# Designing a minibinder against a PadR-family protein

The target is a transcription regulator PadR N-terminal domain-containing protein from Chloroflexota: MPNLDSMLENWESVYKKGLLTFWLLLLLDEKPAYPYEMSAEVTRLSEGMISADGNSIYRAVSRFEEMGLVASESGESKLGPPRKYYSLTDEGRGLLRMFIERNIFIFKHPAVAERIQHVMNGESDGK

The starting design is a minibinder of 85 residues: SRVSELYPEFNDVLDVLLYYEDDPDPEVRRLAREAIDRVNAAVREIMRQAGDGDLSAEEYREALRVADELARLALRIRALAAANQ

Computed backbone of the complex, before any changes:
């Protein structure tokens, strides 16, 4: 008999990589960051469900920069290559808003939220 | 926080290594990829040690020693790449 932990992991595996862009853009909306800082924050906030090593984050934000979604500032480094410190652009903020509206806010719709609450603690009466 | 001070130190090492991750010399590529794995593992351990809080002073000093060790490794890989040209 399959256990629920394994079933949930399979379910989560379908979508959680797709959420990395959301997490990265959300974190950069708050403040600029270095790739390892972003890696740490995604891991902490998702309680380990979404994790990406610094090189994976670096590749993602480099791609976002090419697309105009983030911008980098260069600083001095002890080792030669400039430090890159990333921030969200207006275009990136726009994309983040579109994602939130289409993919996050649907769970906040009153009818859906009432159903979610009923599952967690029984019937909701918060109308 | 001590943890937030460490992230740029480890990012500096990563930035050197990423340049060699796809080096035409297969030995340089192998060493760079192994070193990247070590940097990532060190950062994961730092995050585990800090948990919801921060590092102790001793943990912070150890993390700086690890970052320095990995920086020296990255520079040795750079030197190897230069010698193989």
């Amino acid at each position: 008999m399959p256990n629920l932990d394994s079933m949930l992991e399979n379910w989560e595996s379908v979508y959680k990589k797709g959420l990395l862009t959301f997490w990265l853009l959300l974190l950069l909306d708050e403040k600029p960051a270095y790739p390892y800082e972003m890696s740490a924050e995604v891991t902490r906030l998702s309680e380990g469900m979404i994790s990406a090593d610094g090189n994976s984050i670096y590749r993602a934000v480099s791609r976002f920069e090419e697309m105009g979604l983030v911008a980098s500032e260069s600083g001095e480094s002890k080792l030669g290559p400039p430090r890159k410190y990333y921030s969200l652009t207006d275009e990136g903020r726009g994309l983040l808003r579109m994602f939130i509206e289409r993919n996050i806010f649907i769970f906040k719709h009153p009818a859906v939220a009432e159903r979610i609450q009923h599952v967690m603690n029984g019937e909701s009466d918060g109308k | 926080s001590r943890v937030s001070e460490l992230y740029p130190e480890f990012n500096d090492v990563l930035d050197v290594l990423l340049y060699y991750e796809d080096d035409p010399d297969p030995e340089v590529r192998r060493l760079a990829r192994e070193a990247i794995d070590r940097v990532n593992a060190a950062v994961r351990e730092i995050m585990r040690q800090a948990g919801d809080g921060d590092l102790s002073a001793e943990e912070y000093r150890e993390a700086l020693r690890v970052a320095d060790e990995l920086a020296r490794l990255a520079l040795r890989i750079r030197a190897l790449a230069a010698a193989n040209q």

## The site

The binder has three helices. Target Tyr36 is surrounded by binder Tyr7, Phe10, Asn11 and Leu14 from helix 1 and Val39, Asn40 and Val43 from helix 2. Nearby lies a largely polar stretch of the target, from Asp53 to Arg59. A target loop carrying Ser77, Leu79 and Pro81, followed by Arg83 on a strand, also meets helix 1, while helix 3 reaches target Leu79.

Structures and outcomes alike are computed: a model's assessment of each predicted interface, rather than an experiment, decides how a design fares. Every substitution is in the binder, and each trial is compared with the working design, the best one so far.

## Trial 1: Phe10→Val and Asp12→Ser

Phe10→Val with Asp12→Ser leaves a much weaker predicted binder. In the starting helix 1, Phe10 rests against target Tyr36, while Asp12 hydrogen-bonds to target Ser77 and forms a salt bridge with target Arg83. The variant cannot be placed reliably, so its contacts are unknown. Losing either the ring or the charge could be responsible, and neither substitution is kept.

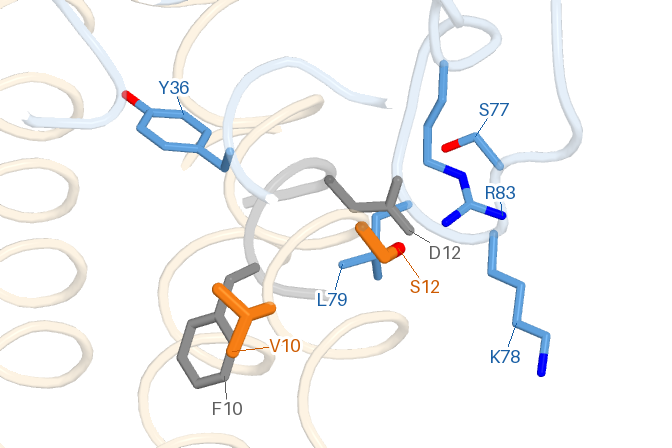
Phe10→Val and Asp12→Ser, with old side chains in gray, new ones in orange, and target residues including Tyr36, Ser77 and Arg83 in blue. These views use one predicted model apiece and draw its polar contacts as dashes; the description keeps to bonds found in a majority of the models.

## Trial 2: Asn11→Asp and Asp15→Leu

For the variant with Asn11→Asp and Asp15→Leu, the predicted strength of binding grows. On helix 1, Asp11 keeps the hydrogen bond to the backbone of target Tyr36 but gives up contact with target Pro35. Leu15 touches target Pro81, as Asp15 does, and also reaches target Tyr58. Leucine plausibly suits these rings better than a carboxylate, although the two effects cannot be separated. Both substitutions enter the working design.

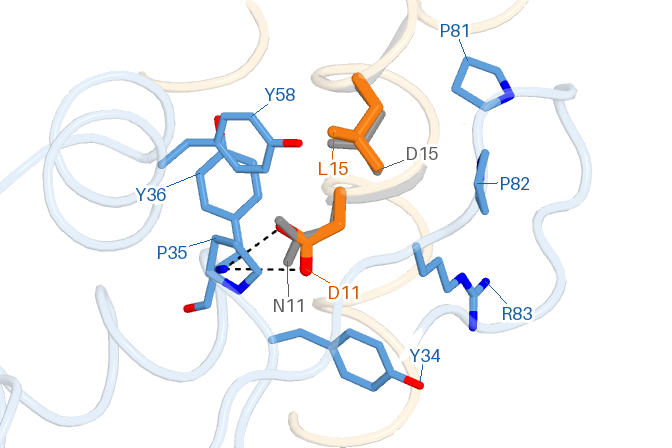
Asn11→Asp and Asp15→Leu beside target Pro35, Tyr36, Tyr58 and Pro81.

## Trial 3: Asn40→Asp and Met47→Gln

Asn40→Asp and Met47→Gln are predicted to make the design bind worse. On helix 2, Asn40 hydrogen-bonds to target Tyr36, Asn55 and the Gly54 backbone. Asp40 loses the Asn55 bond and brings a negative charge close to target Asp53, whose salt bridge with binder Arg44 disappears. Gln47 keeps methionine's contact with target Ala40 but loses target Ser39. Repulsion may contribute, and the pair is set aside.

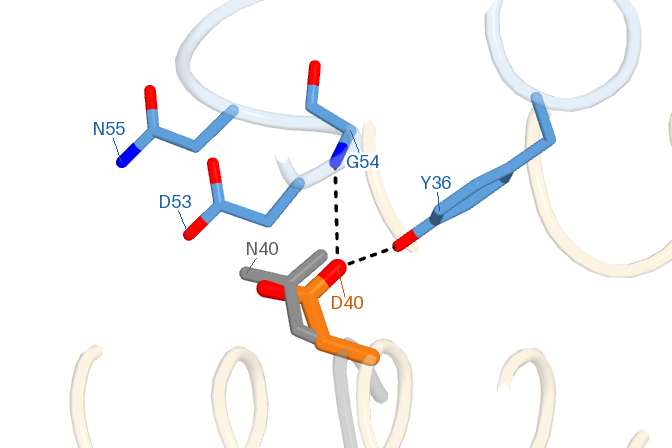
Asn40→Asp among target Tyr36, Asp53, Gly54 and Asn55.

## Trial 4: Asn40→Tyr

Asn40→Tyr leaves the binder far weaker in the prediction and is dropped. No dependable arrangement of the complex emerges. A likely explanation is that a bulky ring cannot fit where the small amide makes its hydrogen bonds, close against the target backbone.

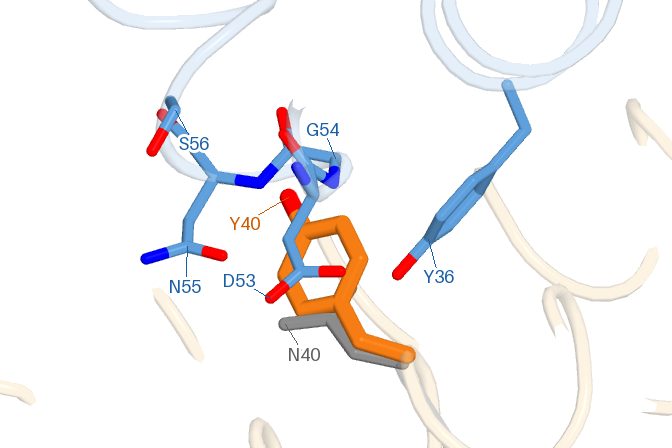
Asn40→Tyr laid onto the working design's pose, with target Tyr36 and Asp53 through Ser56.

## Trial 5: Tyr7→Thr and Ala71→Met

With Tyr7→Thr and Ala71→Met, computed binding strength shrinks sharply. Tyr7 on helix 1 spans target Tyr36, Glu37 and Ala40, whereas the shorter threonine reaches only Tyr36. Met71 on helix 3 retains alanine's contact with target Leu79, but binder Asp12 and Val13 lose theirs, and Asp12 loses its bond to target Ser77. Reduced coverage or crowding at the loop could explain the result. Neither change is kept.

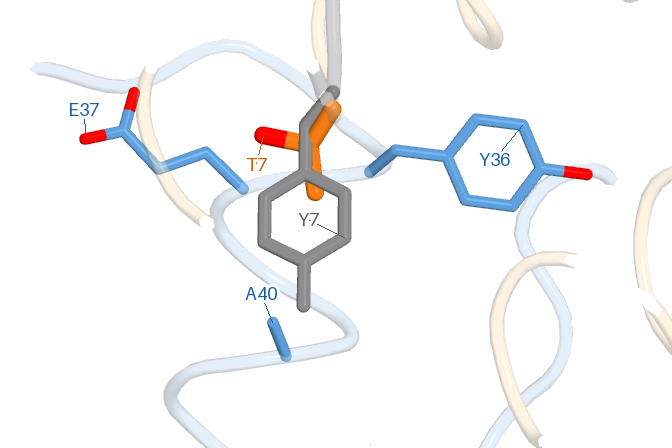
Tyr7→Thr beside target Tyr36, Glu37 and Ala40.

## Trial 6: Arg44→His

Arg44→His makes essentially no difference to predicted binding. Arg44 on helix 2 forms a salt bridge with target Asp53, while histidine makes no lasting contact. The bridge thus appears to be worth little, perhaps because water competes for both charges, and its loss alone is unlikely to explain trial 3. The working design retains Arg44.

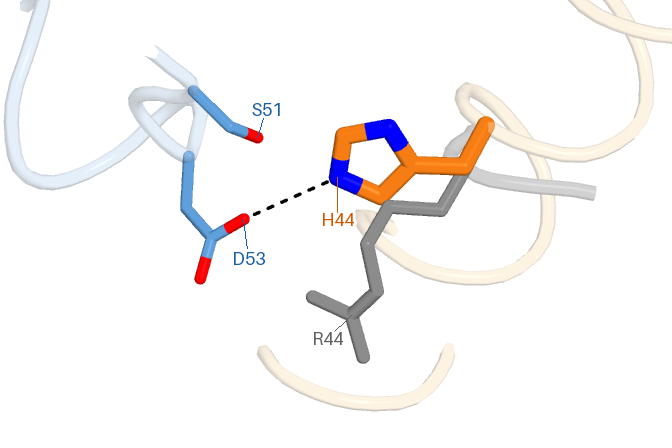
Arg44→His with target Ser51 and Asp53.

## Trial 7: Asp12→Asn and Val39→Lys

Asp12→Asn and Val39→Lys leave a far weaker modelled binder, with no trustworthy placement on the target. Asparagine preserves the size of Asp12 but lacks the charge that pairs with target Arg83. Lysine puts a charge where Val39, on helix 2, lies against target Tyr36. Either could be costly, and both are discarded.

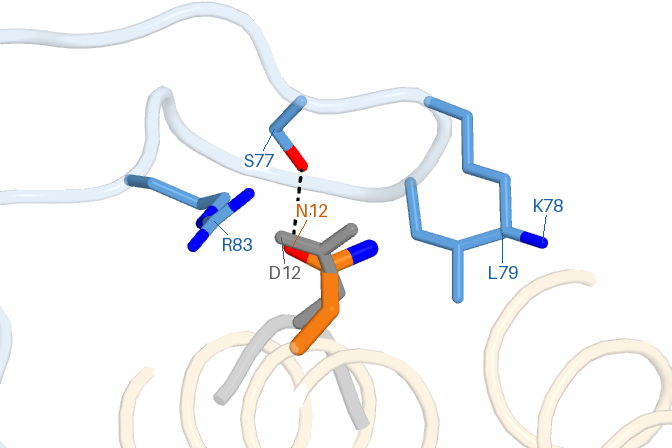
Asp12→Asn near target Ser77, Lys78, Leu79 and Arg83.

## Trial 8: Phe10→Ala and Leu18→Lys

For the Phe10→Ala and Leu18→Lys variant, expected binding strength falls steeply. Alanine removes the ring that meets target Tyr36, and lysine replaces a helix 1 leucine lying against target Asn55 and Tyr58. Lost nonpolar packing is a reasonable inference, but the modelled complex is too uncertain to show it. The working design stands.

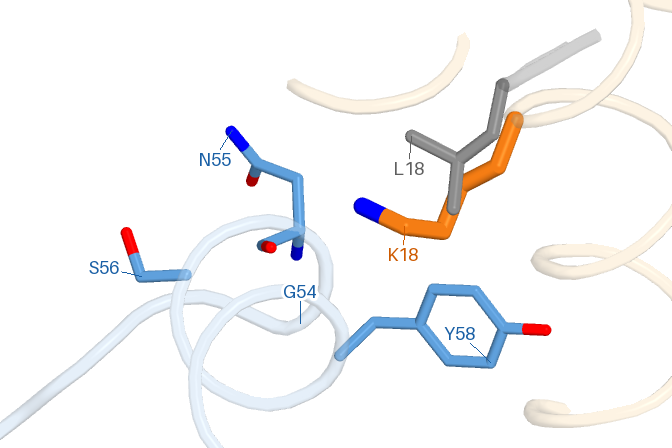
Leu18→Lys laid onto the working design's pose, near target Asn55 and Tyr58.

## Trial 9: Ser4→Glu and Leu15→Gln

Ser4→Glu and Leu15→Gln make the design bind worse in the model. Ser4, early in helix 1, only grazes target Glu37; glutamate gains a salt bridge with target Lys31 but sits near the like charge of Glu37. Gln15 hydrogen-bonds to target Tyr58 and the Pro82 backbone while losing leucine's contact with target Pro81. New polar contacts need not repay the cost of shedding water. The pair is not retained.

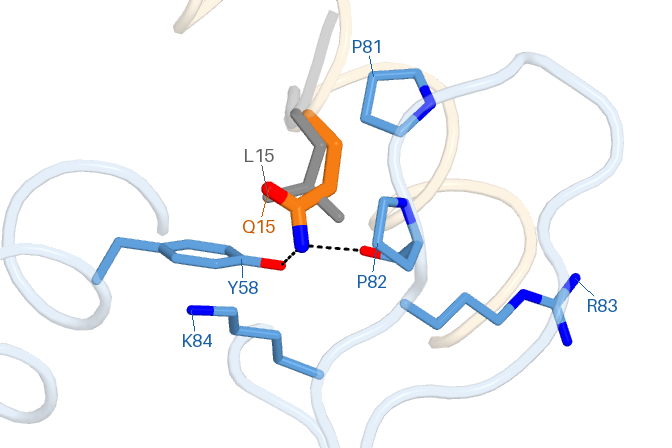
Leu15→Gln beside target Tyr58, Pro81 and Pro82.

## Trial 10: Asn40→Asp and Leu75→Asn

Asn40→Asp with Leu75→Asn leaves a weaker predicted binder and is set aside. Asp40 again loses the hydrogen bond to target Asn55 and sits near the negative target Asp53. Position 75, on helix 3, only brushes target Leu79 with either side chain. The contacts point toward position 40, though this trial does not isolate it.

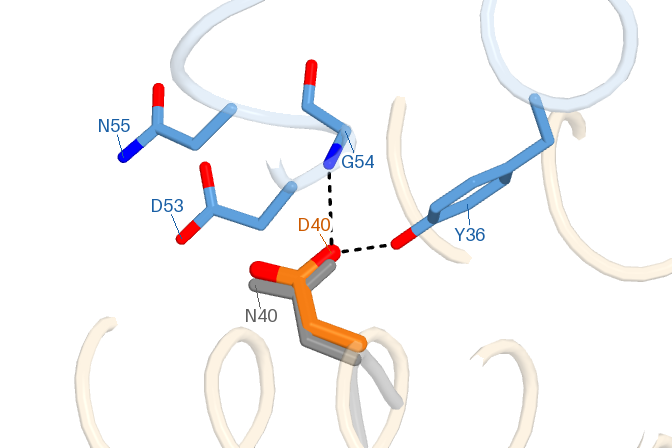
Asn40→Asp with target Tyr36, Asp53, Gly54 and Asn55.

## Trial 11: Met47→Gln and Ala83→Leu

With Met47→Gln and Ala83→Leu, modelled binding strength shrinks greatly. Gln47 still touches target Ala40 but loses methionine's contact with target Ser39. Binder position 83, on helix 3, has no consistent contact with the target before or after. These small differences do not explain so large a drop. Neither substitution is kept.

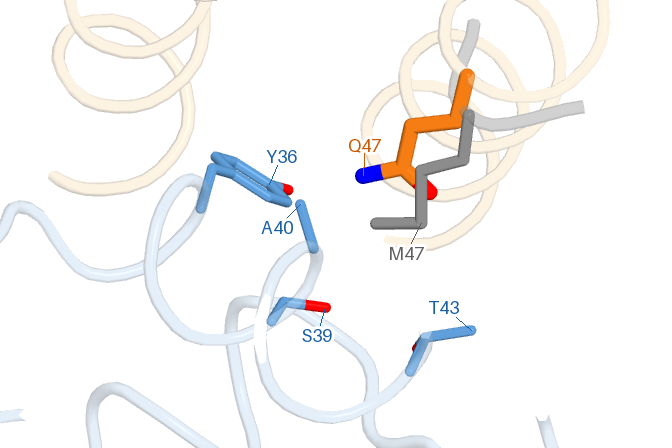
Met47→Gln near target Tyr36, Ser39, Ala40 and Thr43.

## Trial 12: Tyr19→Pro

Tyr19→Pro is predicted to make the design bind better. Neither residue at this helix 1 position holds a contact with the target. Elsewhere, binder Glu21 gains a hydrogen bond to target Asn55, while binder Glu9, Val13 and Met47 lose contact with target Lys78, Leu79 and Ser39, respectively.

Proline restricts the backbone and lacks the amide hydrogen used in helical bonding, so it may reshape this part of the helix, but the contacts give no clear explanation. Pro19 joins Asp11 and Leu15 in the working design.

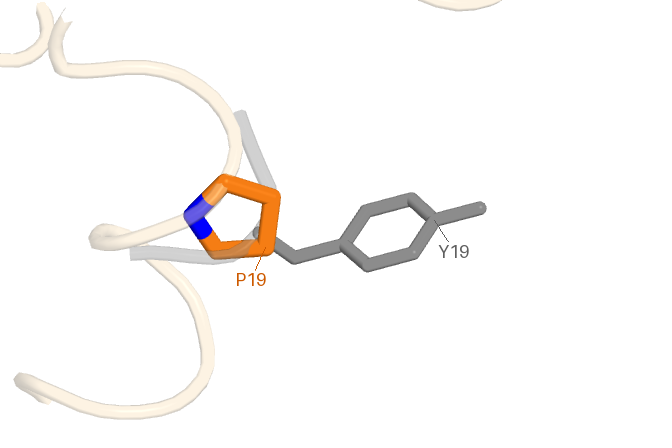
Tyr19→Pro, with no target residue near enough to be drawn.

## Trial 13: Phe10→Ile and Leu14→Tyr

Phe10→Ile and Leu14→Tyr leave the binder much weaker by prediction. Ile10 still meets target Tyr36. Leu14, on helix 1, lies against target Tyr36, Gly54, Asn55 and Tyr58; tyrosine adds a hydrogen bond to the Gly54 backbone but loses Tyr36. The fit around that target ring may suffer from either change, and both are dropped.

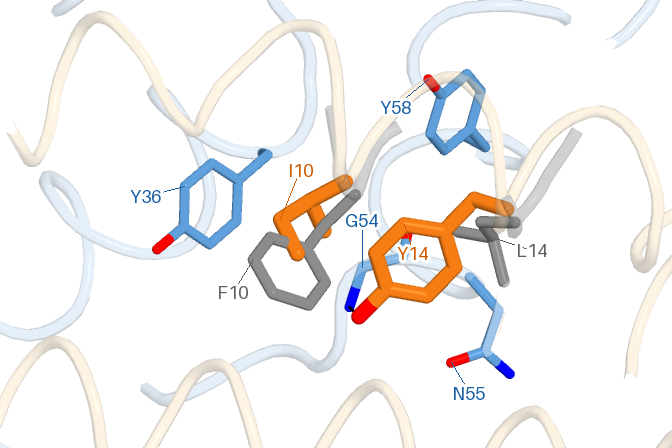
Phe10→Ile and Leu14→Tyr with target Tyr36, Gly54, Asn55 and Tyr58.

## Trial 14: Phe10→Ile and Asp12→Val

For the Phe10→Ile and Asp12→Val variant, predicted binding falls far below that of the working design, which stays in place. The new contacts cannot be read with confidence. Valine, however, can reproduce neither the hydrogen bond to target Ser77 nor the salt bridge to target Arg83, and isoleucine offers target Tyr36 no aromatic partner.

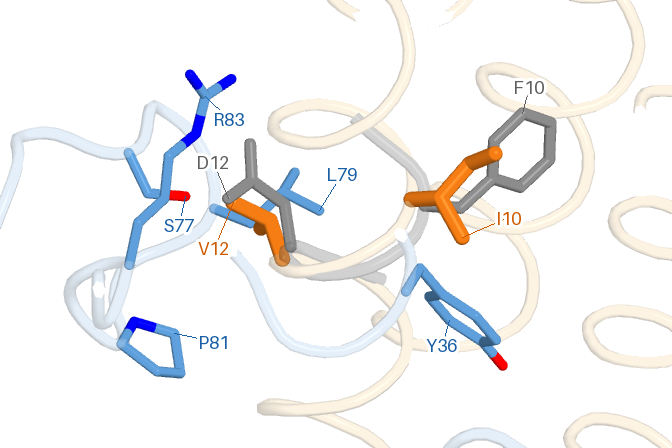
Phe10→Ile and Asp12→Val laid onto the working design's pose, near target Tyr36, Ser77, Leu79 and Arg83.

## Trial 15: Phe10→Ser and Asn40→Leu

Phe10→Ser and Asn40→Leu make computed binding far worse, and the binder's position becomes uncertain. Both original residues contact target Tyr36, one through packing and the other through a hydrogen bond. Making the nonpolar position polar and the polar one nonpolar probably mismatches this site. Neither is carried forward.

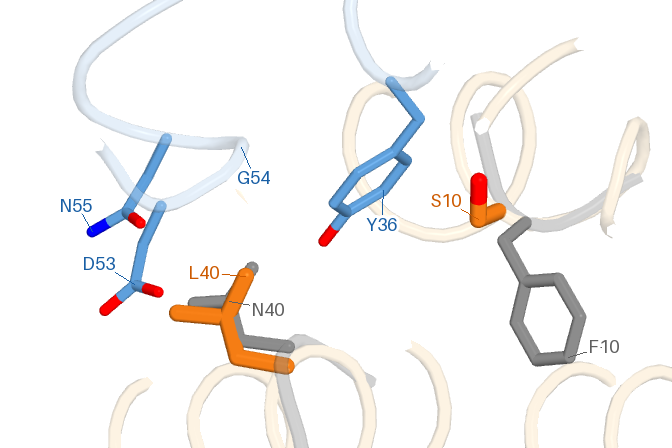
Phe10→Ser and Asn40→Leu laid onto the working design's pose, with target Tyr36, Asp53, Gly54 and Asn55.

## Trial 16: Asp11→Leu and Leu75→Val

Asp11→Leu with Leu75→Val leaves a much weaker predicted binder. In the working design, Asp11 hydrogen-bonds to target Tyr58 and the Tyr36 backbone. Leucine trades these bonds for packing against target Tyr34, Pro35, Tyr36 and Arg83, and binder Glu9 loses its salt bridge to that arginine. Position 75 remains marginal to target Leu79, so the lost polar contacts seem the likelier cause. The pair is discarded.

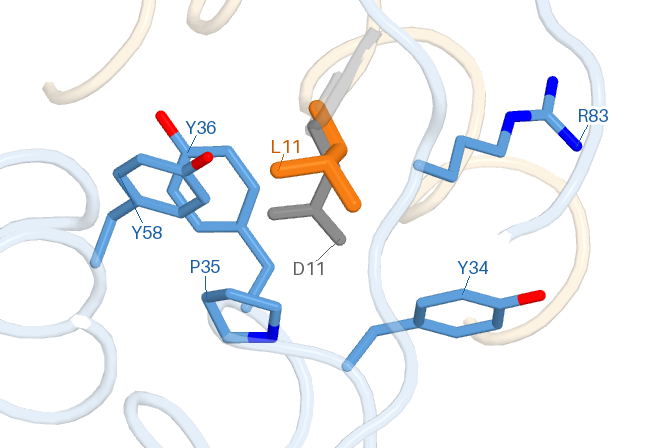
Asp11→Leu among target Tyr34, Pro35, Tyr36, Tyr58 and Arg83.

## Trial 17: Asn40→Asp

For Asn40→Asp alone, the modelled strength of binding shrinks. Hydrogen bonds to target Tyr36 and Gly54 survive, but the one to target Asn55 goes. Binder Ile36 also loses contact with Asn55, and binder Arg44 with target Asp53. Aspartate has nearly the shape of asparagine, so the likely faults are its charge beside Asp53 and its lack of a hydrogen-bond donor. Asn40 stays.

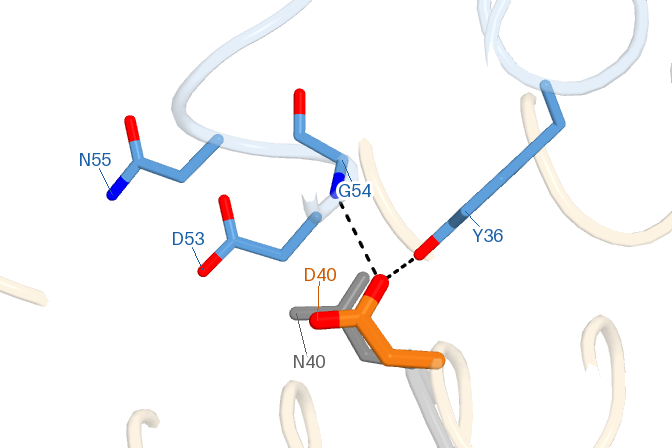
Asn40→Asp beside target Tyr36, Asp53, Gly54 and Asn55.

## Trial 18: Val39→Met

Val39→Met is expected to make the design bind worse. Both side chains lie against target Tyr36, and binder Glu9 even regains its salt bridge with target Lys78, so the contacts do not account for the loss. Compact valine may simply fit better than long, flexible methionine. Val39 is retained.

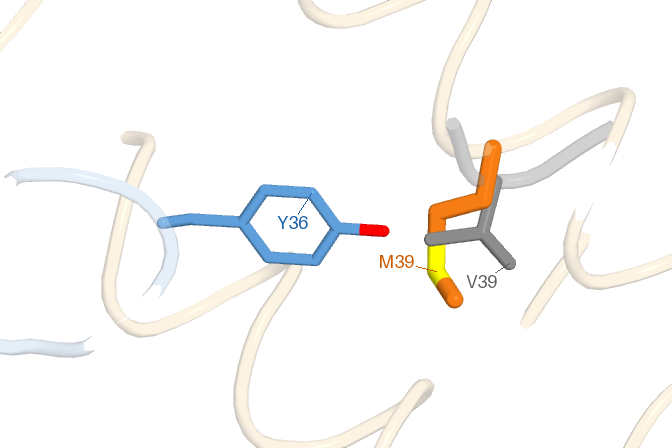
Val39→Met next to target Tyr36.

## Trial 19: Asn40→Asp and Met47→Gln

Asn40→Asp and Met47→Gln, now in the presence of Pro19, again leave a weaker predicted binder. Position 47 touches target Ala40 either way, while Asp40 loses the bond to target Asn55 and sits near the charge of target Asp53. Trial 17 suggests that Asp40 is enough to explain the decline. The pair is not adopted.

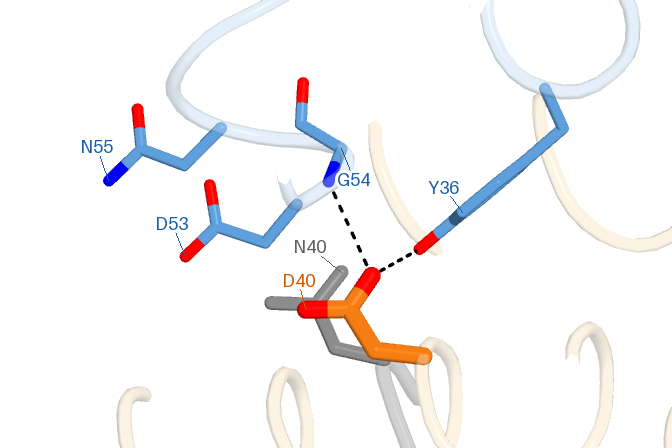
Asn40→Asp near target Tyr36, Asp53, Gly54 and Asn55.

## The final design

The best design carries Asn11→Asp, Asp15→Leu and Tyr19→Pro. It is predicted to bind far better than the starting design, and its interface is modelled with confidence.

Final sequence: SRVSELYPEFDDVLLVLLPYEDDPDPEVRRLAREAIDRVNAAVREIMRQAGDGDLSAEEYREALRVADELARLALRIRALAAANQ

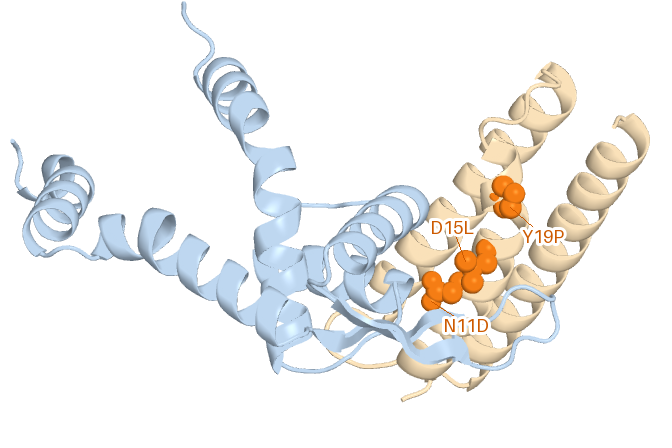
The final complex, with the target in pale blue, the binder in pale orange and the side chains that differ from the start as orange spheres.

## What this target wants from a binder

The predictions favor close packing around target Tyr36, with aromatic residues at binder positions 7 and 10, leucine at 14 and a compact valine at 39. Of these, only position 39 is tested alone, so the others are inferred from paired substitutions. The same caution applies to the apparent preference for nonpolar side chains at binder Leu15, against target Tyr58 and Pro81, at Leu18, against target Asn55 and Tyr58, and at Met47, against target Ala40.

Small polar side chains are favored where the target offers specific partners. The clearest case is binder Asn40, a neutral amide that bonds to target Tyr36, Gly54 and Asn55 without placing a charge beside Asp53. Paired trials also support binder Asp11, facing target Tyr58 and the Tyr36 backbone, and binder Asp12, facing target Ser77 and Arg83. The salt bridge from binder Arg44 appears dispensable, whereas proline at 19 improves predicted binding without a lasting contact of its own.

The predictions argue against an acid or a bulky ring at binder position 40 and a longer side chain at 39. Less directly, they argue against removing the ring at 10 or the charge at 12, and against trading established nonpolar packing for extra hydrogen bonds.